# Antibody side chains at a lysozyme interface

The target, lysozyme: MQLGPKGEALIKKWEGYSKDLGDGRVQAYPDPATGGAPWTIGWGSTGADIRKGTIWTREKAQARFTAHVGEFAAQVSKLLATTPTTQNQFDAMVSLAYNVGATNFAASTLLRKHRARDYAGAAGEFSRWNKAAGRVMAGLTKRRADEAKLYGTKS

The starting antibody Fv: VH: EVQLVQSGAEVKKPGESLKISCKGSGYTGERLVIGWVRQMPGKGLEWMGIIDFDNSYTRYSPSFQGQVTISADKSITTAYLQWSSLKASDTAMYYCARVFHHGMSRFFDLWGQGTLVTVSS VL: DIVMTQTPLSSPVTLGQPASISCRSSQSLVNPYGEDVLSWLQQRPGQPPRLLIYEAEVRESGVPDRFSGSGAGTDFTLKISRVEAEDVGVYYCMQFFQGPITFGGGTKVEIK

Folding the sequences together gives this model.
Amino acid sequence: MQLGPKGEALIKKWEGYSKDLGDGRVQAYPDPATGGAPWTIGWGSTGADIRKGTIWTREKAQARFTAHVGEFAAQVSKLLATTPTTQNQFDAMVSLAYNVGATNFAASTLLRKHRARDYAGAAGEFSRWNKAAGRVMAGLTKRRADEAKLYGTKS
Amino acid sequence: EVQLVQSGAEVKKPGESLKISCKGSGYTGERLVIGWVRQMPGKGLEWMGIIDFDNSYTRYSPSFQGQVTISADKSITTAYLQWSSLKASDTAMYYCARVFHHGMSRFFDLWGQGTLVTVSS
Amino acid sequence: DIVMTQTPLSSPVTLGQPASISCRSSQSLVNPYGEDVLSWLQQRPGQPPRLLIYEAEVRESGVPDRFSGSGAGTDFTLKISRVEAEDVGVYYCMQFFQGPITFGGGTKVEIK
Repeated sequence: MQLGPKGEALIKKWEGYSKDLGDGRVQAYPDPATGGAPWTIGWGSTGADIRKGTIWTREKAQARFTAHVGEFAAQVSKLLATTPTTQNQFDAMVSLAYNVGATNFAASTLLRKHRARDYAGAAGEFSRWNKAAGRVMAGLTKRRADEAKLYGTKS
Repeated sequence: EVQLVQSGAEVKKPGESLKISCKGSGYTGERLVIGWVRQMPGKGLEWMGIIDFDNSYTRYSPSFQGQVTISADKSITTAYLQWSSLKASDTAMYYCARVFHHGMSRFFDLWGQGTLVTVSS
Repeated sequence: DIVMTQTPLSSPVTLGQPASISCRSSQSLVNPYGEDVLSWLQQRPGQPPRLLIYEAEVRESGVPDRFSGSGAGTDFTLKISRVEAEDVGVYYCMQFFQGPITFGGGTKVEIK
């Protein structure tokens, strides 16, 4: 399956577009932990080509986002195998995987319930992914609620 | 268990220099960002600045820019607050505090015990 | 600079009764992720400040459930449902939404 427009909009809403130069372009910003590499740009893009002083157009940021999200979509699609999955369910799970990482998503109770066709149970699992460094974060709680709502929306 | 342990109380005269410390104990190489906060006798809390140990990034409050120096020694997990020439108006309690941050959410989640600095002629 | 205004300045309270502290910011503290970057601190007599509430409403680990935070945007409230003797002290709101970091003037809670 491929990420749909609702999934793209959801991920972009919560990742933001940084570091905005005010004219549609973005400039790379450093990892707060290192003060340098890895550098981040656009909708959460990283890579060896992103370094101090890198500037992207909106079009380049979009292309790189599409490629990066496509990798996550392929990983989630593989994990789902032949499980009946709606576009909204898929988009919500890709959004979660993009935020928490594919390894964490692959090991999740959410995925296990979804694969067992326990869709109501899987929907309830989003809210468990609301912590950073052991602390509940209101932004993650809200992001998970948006994802759960999309997951449960008929398509 | 992480704790912030500050250096002991100081009694100084105007014009003297001073360097006080804030040591993180129980730290195992995690990123550390420390803020300094002043509390004048009987008054509220005032932010002085922050330092990120990993890259020595320092940001000062405009009220304290040029008045103090904030530094760190990552090898001993210690932050410092320093005056080149103390004034009587520097008499206060000084706290260090750890910054927790995630995305654009930040707060002081752990506080040192405080260092009382008294400057009198 | 974001101005943080606390009311009241002093809150004498009978043991076992509720206390309510208001904090108002001069501009919204909501970040793009929907988090209010507003904290509540307790300072007991002779002690350093202690984090009670972060993101306006989330209790820090080890903080009793009689403490609760509420509000959003510019108006925030700290409530103590049943004041105990150990709750005597000064309470501060603070914002870490943008620099410079600023604190409210403090509210002294005392037993009458």

The site combines helical and loop residues around lysozyme Trp14, the loop from Asp31 to Pro38, and the stretch from Ala132 to Lys142. Antibody residues are marked HC (heavy chain) or LC (light chain) and numbered sequentially along each chain; unmarked residues belong to lysozyme. All structures and binding effects here are computed estimates that await experimental confirmation.

## CDR-L3, CDR-H3 and their neighbours

Problem: What does phenylalanine in place of LC Gly99, in CDR-L3, do?

Solution: The design ranks higher and becomes the parent sequence. Glycine has no lasting contact with lysozyme, whereas the ring rests on Thr34. The pose also shifts: HC Val33 and HC Ile50 meet Thr34, and HC Tyr57 hydrogen-bonds to the Gly35 backbone. The benefit may therefore come from both chains settling around this loop.

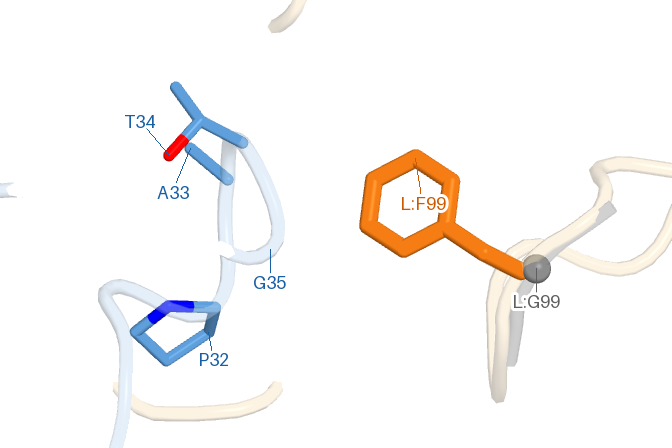
Phenylalanine (orange) in place of LC Gly99 (gray, overlaid on the new pose), with lysozyme Pro32 to Gly35 in blue. Here and below, any dashes link polar atoms that lie close in one sampled model; the text follows the consensus of the predictions, so the two can differ.

Problem: How does the antibody fare with asparagine in place of HC Arg106, in CDR-H3, and leucine in place of LC Val58, in CDR-L2?

Solution: It ranks far higher, and both substitutions join the parent sequence. Arginine lies against Pro32 and hydrogen-bonds to its backbone; the smaller asparagine sits against Ala33 instead. Leucine, longer than valine, turns a glancing contact with Val136 into hydrophobic packing. LC Phe96 and LC Phe99 also gain contact with Ala33. Neither substitution can be credited separately.

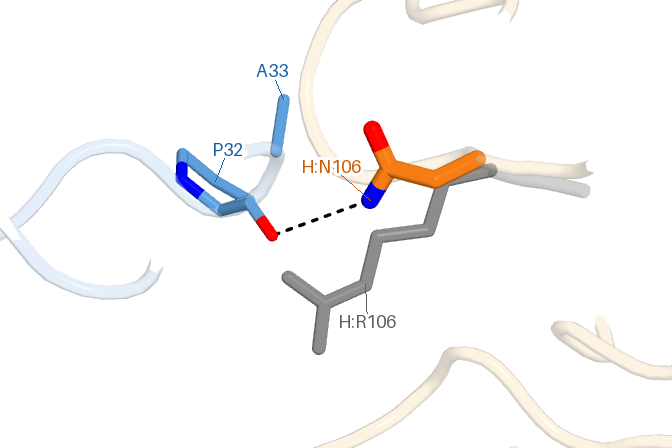
Asparagine in place of HC Arg106, beside lysozyme Pro32 and Ala33.

Problem: What about proline in place of HC Asn106?

Solution: This is predicted to be very harmful, so asparagine stays. Its contact with Ala33 cannot be compared with proline's, because the new complex cannot be placed reliably. Proline restricts the backbone and lacks an amide hydrogen, which may distort CDR-H3.

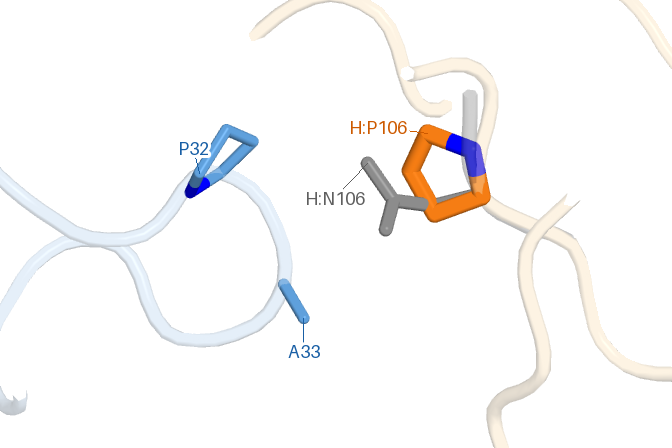
Proline in place of HC Asn106, overlaid on the parent pose near lysozyme Pro32 and Ala33.

Problem: What follows from tryptophan in place of HC Arg31, in CDR-H1, with aspartate in place of HC Gly103, in CDR-H3?

Solution: The design ranks far lower and is set aside. In the parent sequence, the arginine forms a salt bridge with lysozyme Asp31 and the glycine grazes Pro32; the variant has no dependable pose. Losing the charge pair or the glycine's flexibility could each be responsible.

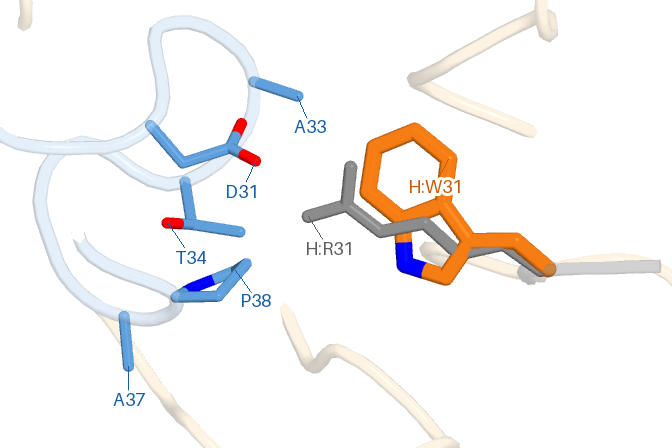
Tryptophan in place of HC Arg31, overlaid on the parent pose near lysozyme Asp31, Ala33 and Thr34.

Problem: How do glutamate in place of HC Gly103 and tyrosine in place of HC Asn106 perform together?

Solution: The modelled interaction gets weaker, and neither is kept. Glutamate only brushes lysozyme Asn99, much as glycine brushes Pro32. Tyrosine extends asparagine's packing from Ala33 to Pro32 and hydrogen-bonds to the Ala33 backbone, while HC Tyr57 bonds to the Thr34 backbone. However, LC Phe96 loses Ala33, and LC Phe99 loses Thr34 and Gly35. Those losses may outweigh the added bonds.

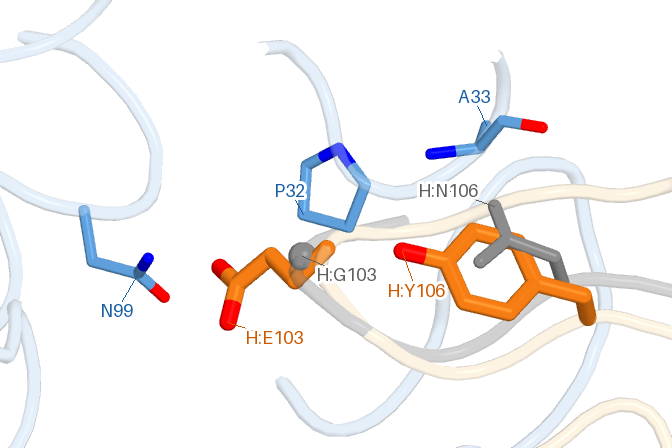
Tyrosine in place of HC Asn106 and glutamate in place of HC Gly103, with lysozyme Pro32, Ala33 and Asn99.

Problem: What is the effect of tryptophan in place of HC Val99, in CDR-H3?

Solution: It ranks far lower, so valine remains. Tryptophan presses on Ala33, which valine hardly reaches, but HC Ile50, HC Tyr57 and HC Asn106 lose their packing on Thr34, Gly36 and Ala33 respectively. The bulky ring probably pushes the lysozyme loop away from these partners.

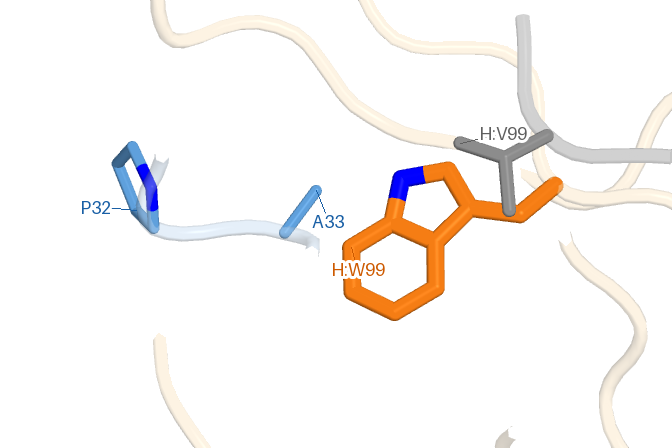
Tryptophan in place of HC Val99, beside lysozyme Pro32 and Ala33.

## CDR-L1 and the region around CDR-L2

Problem: What happens with phenylalanine in place of LC Tyr33, in CDR-L1?

Solution: The modelled interaction gets much weaker, and tyrosine is retained. Tyrosine lies against Trp14, whereas the variant yields no trustworthy pose. Only a hydroxyl is removed, and the parent's contacts do not explain why it matters so much.

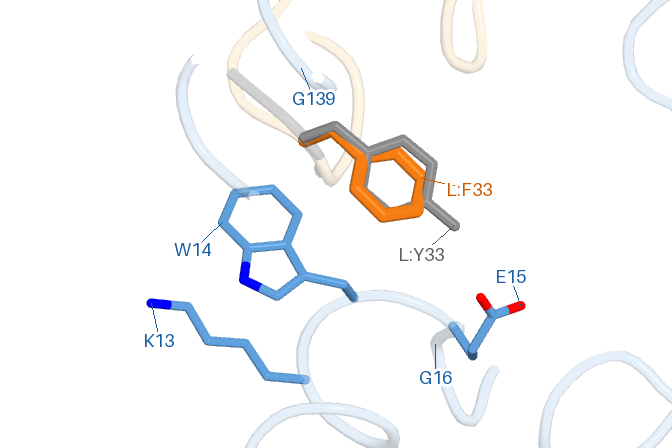
Phenylalanine in place of LC Tyr33, overlaid on the parent pose near lysozyme Lys13, Trp14 and Glu15.

Problem: And glutamate in place of LC Tyr54, in the framework?

Solution: Predicted to be very harmful, it is dropped. Tyrosine leans on Arg135 and hydrogen-bonds to the Val136 backbone. Glutamate merely skims these residues and Met137, and LC Phe96 loses Ala33. A negative charge near the arginine apparently cannot replace the ring's reach and shape.

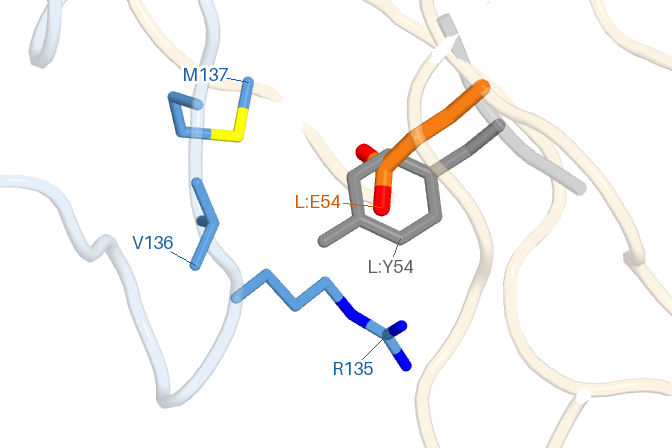
Glutamate in place of LC Tyr54, with lysozyme Arg135, Val136 and Met137.

Problem: How does aspartate in place of LC Glu60, in CDR-L2, compare?

Solution: It ranks far lower, leaving the parent sequence unchanged. Glutamate forms a salt bridge with Arg135, while aspartate holds no stable contact. The charge is the same, so a side chain one carbon shorter probably cannot span the gap.

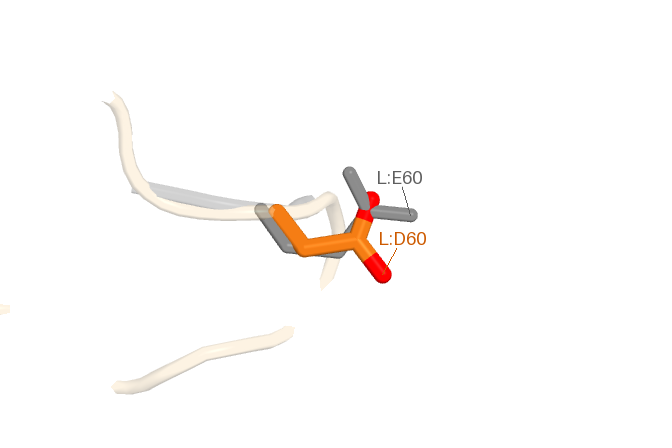
Aspartate in place of LC Glu60, with the parent antibody overlaid on the new pose.

## Heavy-chain loops and CDR-L3

Problem: What does leucine in place of HC Arg31 do?

Solution: The design ranks far lower, and arginine stays. Leucine is uncharged and cannot reproduce the salt bridge with lysozyme Asp31, and no reliable pose emerges. With only one substitution involved, this points more directly to a need for the charge pair.

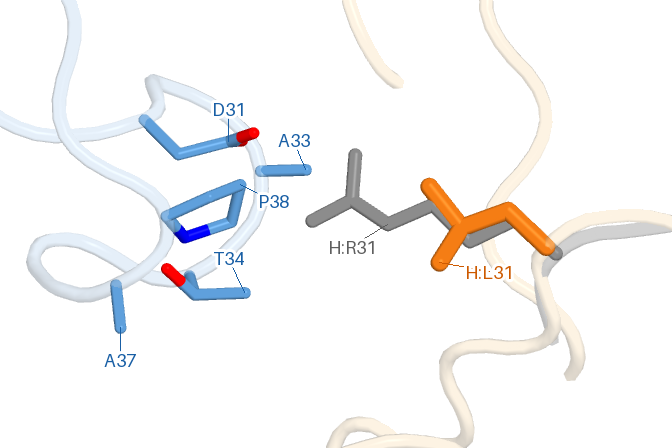
Leucine in place of HC Arg31, overlaid on the parent pose near lysozyme Asp31, Ala33 and Thr34.

Problem: What comes of tyrosine in place of LC Phe96, in CDR-L3?

Solution: The substitution is predicted to be helpful and enters the parent sequence. The ring still rests on Ala33, and the residue now also hydrogen-bonds to that alanine's backbone. The added hydroxyl seems to satisfy an exposed backbone group at no cost in packing.

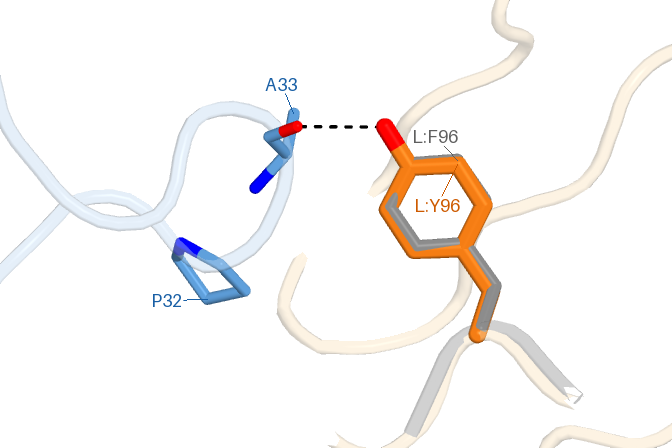
Tyrosine in place of LC Phe96, beside lysozyme Pro32 and Ala33.

Problem: How does this parent sequence respond to tyrosine in place of HC Arg31?

Solution: The modelled interaction gets weaker, so arginine is kept. The salt bridge with lysozyme Asp31 disappears, and tyrosine finds no steady partner. HC Val33 gains Thr34, HC Tyr57 trades Ala37 for packing and a backbone hydrogen bond at Gly35, and LC Pro32 loses Tyr17. This rearrangement apparently does not offset the missing charge.

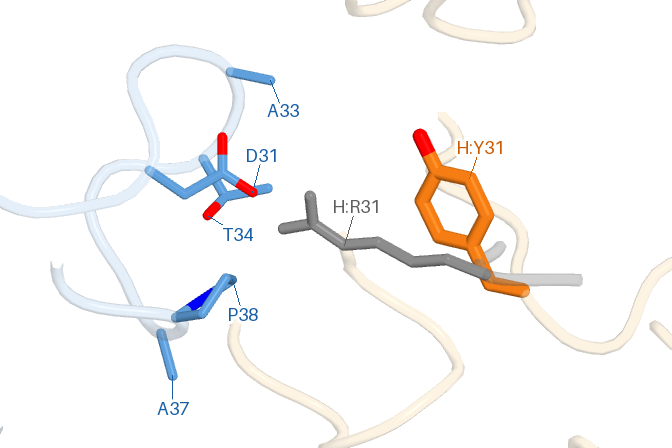
Tyrosine in place of HC Arg31, with lysozyme Asp31, Thr34 and Ala37.

Problem: What about serine in place of HC Asn55, in CDR-H2?

Solution: It is predicted to be harmless, ranking about the same, and the parent sequence stands. Asparagine lightly touches Ala37 and Pro38, and serine only Ala37. Neither small polar residue seems to contribute much at this edge.

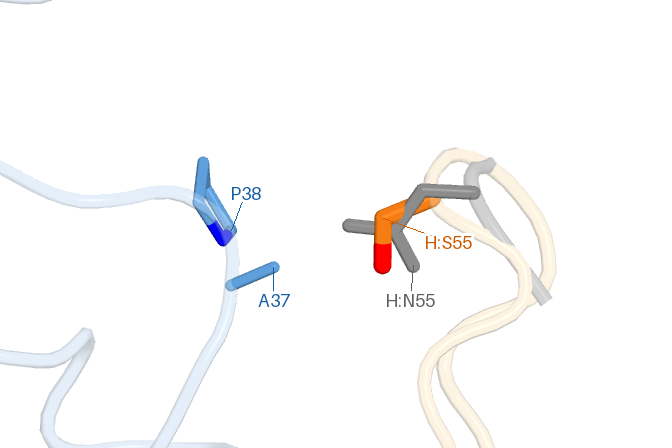
Serine in place of HC Asn55, near lysozyme Ala37 and Pro38.

Problem: What results from tyrosine in place of HC Phe100, in CDR-H3, with serine in place of LC Tyr96?

Solution: The pair ranks far lower and is not adopted. HC Tyr100 keeps phenylalanine's contacts with Arg135 and Met137, exchanging packing on Ala132 for a backbone hydrogen bond. Serine loses both the packing and the bond at Ala33. HC Asn106 also leaves Ala33 and bonds to the Pro32 backbone, while LC Tyr33 bonds to the Trp14 backbone. A loosened hold on Ala33 is a plausible cause, though neither substitution is tested alone.

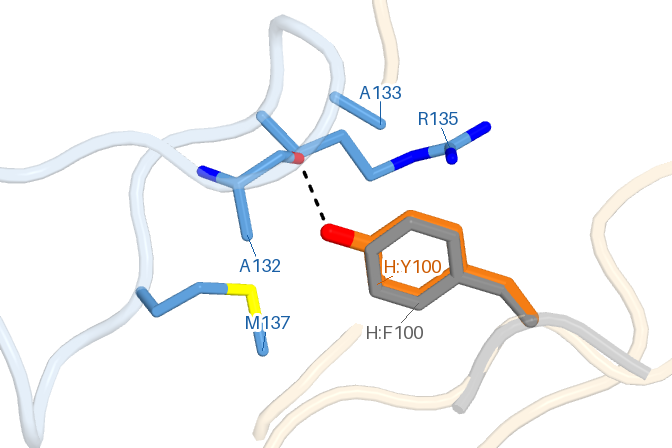
Tyrosine in place of HC Phe100, with lysozyme Ala132, Ala133, Arg135 and Met137.

## The whole interface

The best design carries HC Asn106, LC Leu58, LC Tyr96 and LC Phe99. It ranks far higher than the start, and its interface is predicted with confidence.

Its sequence: VH: EVQLVQSGAEVKKPGESLKISCKGSGYTGERLVIGWVRQMPGKGLEWMGIIDFDNSYTRYSPSFQGQVTISADKSITTAYLQWSSLKASDTAMYYCARVFHHGMSNFFDLWGQGTLVTVSS VL: DIVMTQTPLSSPVTLGQPASISCRSSQSLVNPYGEDVLSWLQQRPGQPPRLLIYEAELRESGVPDRFSGSGAGTDFTLKISRVEAEDVGVYYCMQYFQFPITFGGGTKVEIK

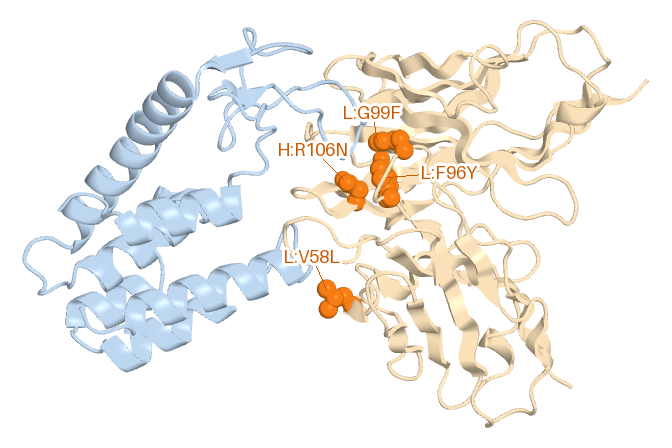
The whole complex, with lysozyme pale blue, the antibody pale orange and side chains that differ from the start as orange spheres.

Around lysozyme Asp31 to Pro38, the predictions favor a positive charge at HC Arg31, a ring at LC Phe99 and a hydrogen-bonding ring at LC Tyr96. Compact HC Asn106 on Ala33 and hydrophobic LC Leu58 on Val136 are favored as a pair.

At Arg135, they favor the long acidic side chain of LC Glu60 and the ring of LC Tyr54. HC Asp109 supplies another salt bridge, while HC Phe100, HC His102 and HC Phe107 cover this stretch of lysozyme. Against Trp14, LC Tyr33 is preferred with its hydroxyl.

The predictions argue against proline at HC 106, great bulk at HC 99, shortening or removing salt-bridge partners, and gaining hydrogen bonds at the expense of packing around lysozyme Ala33.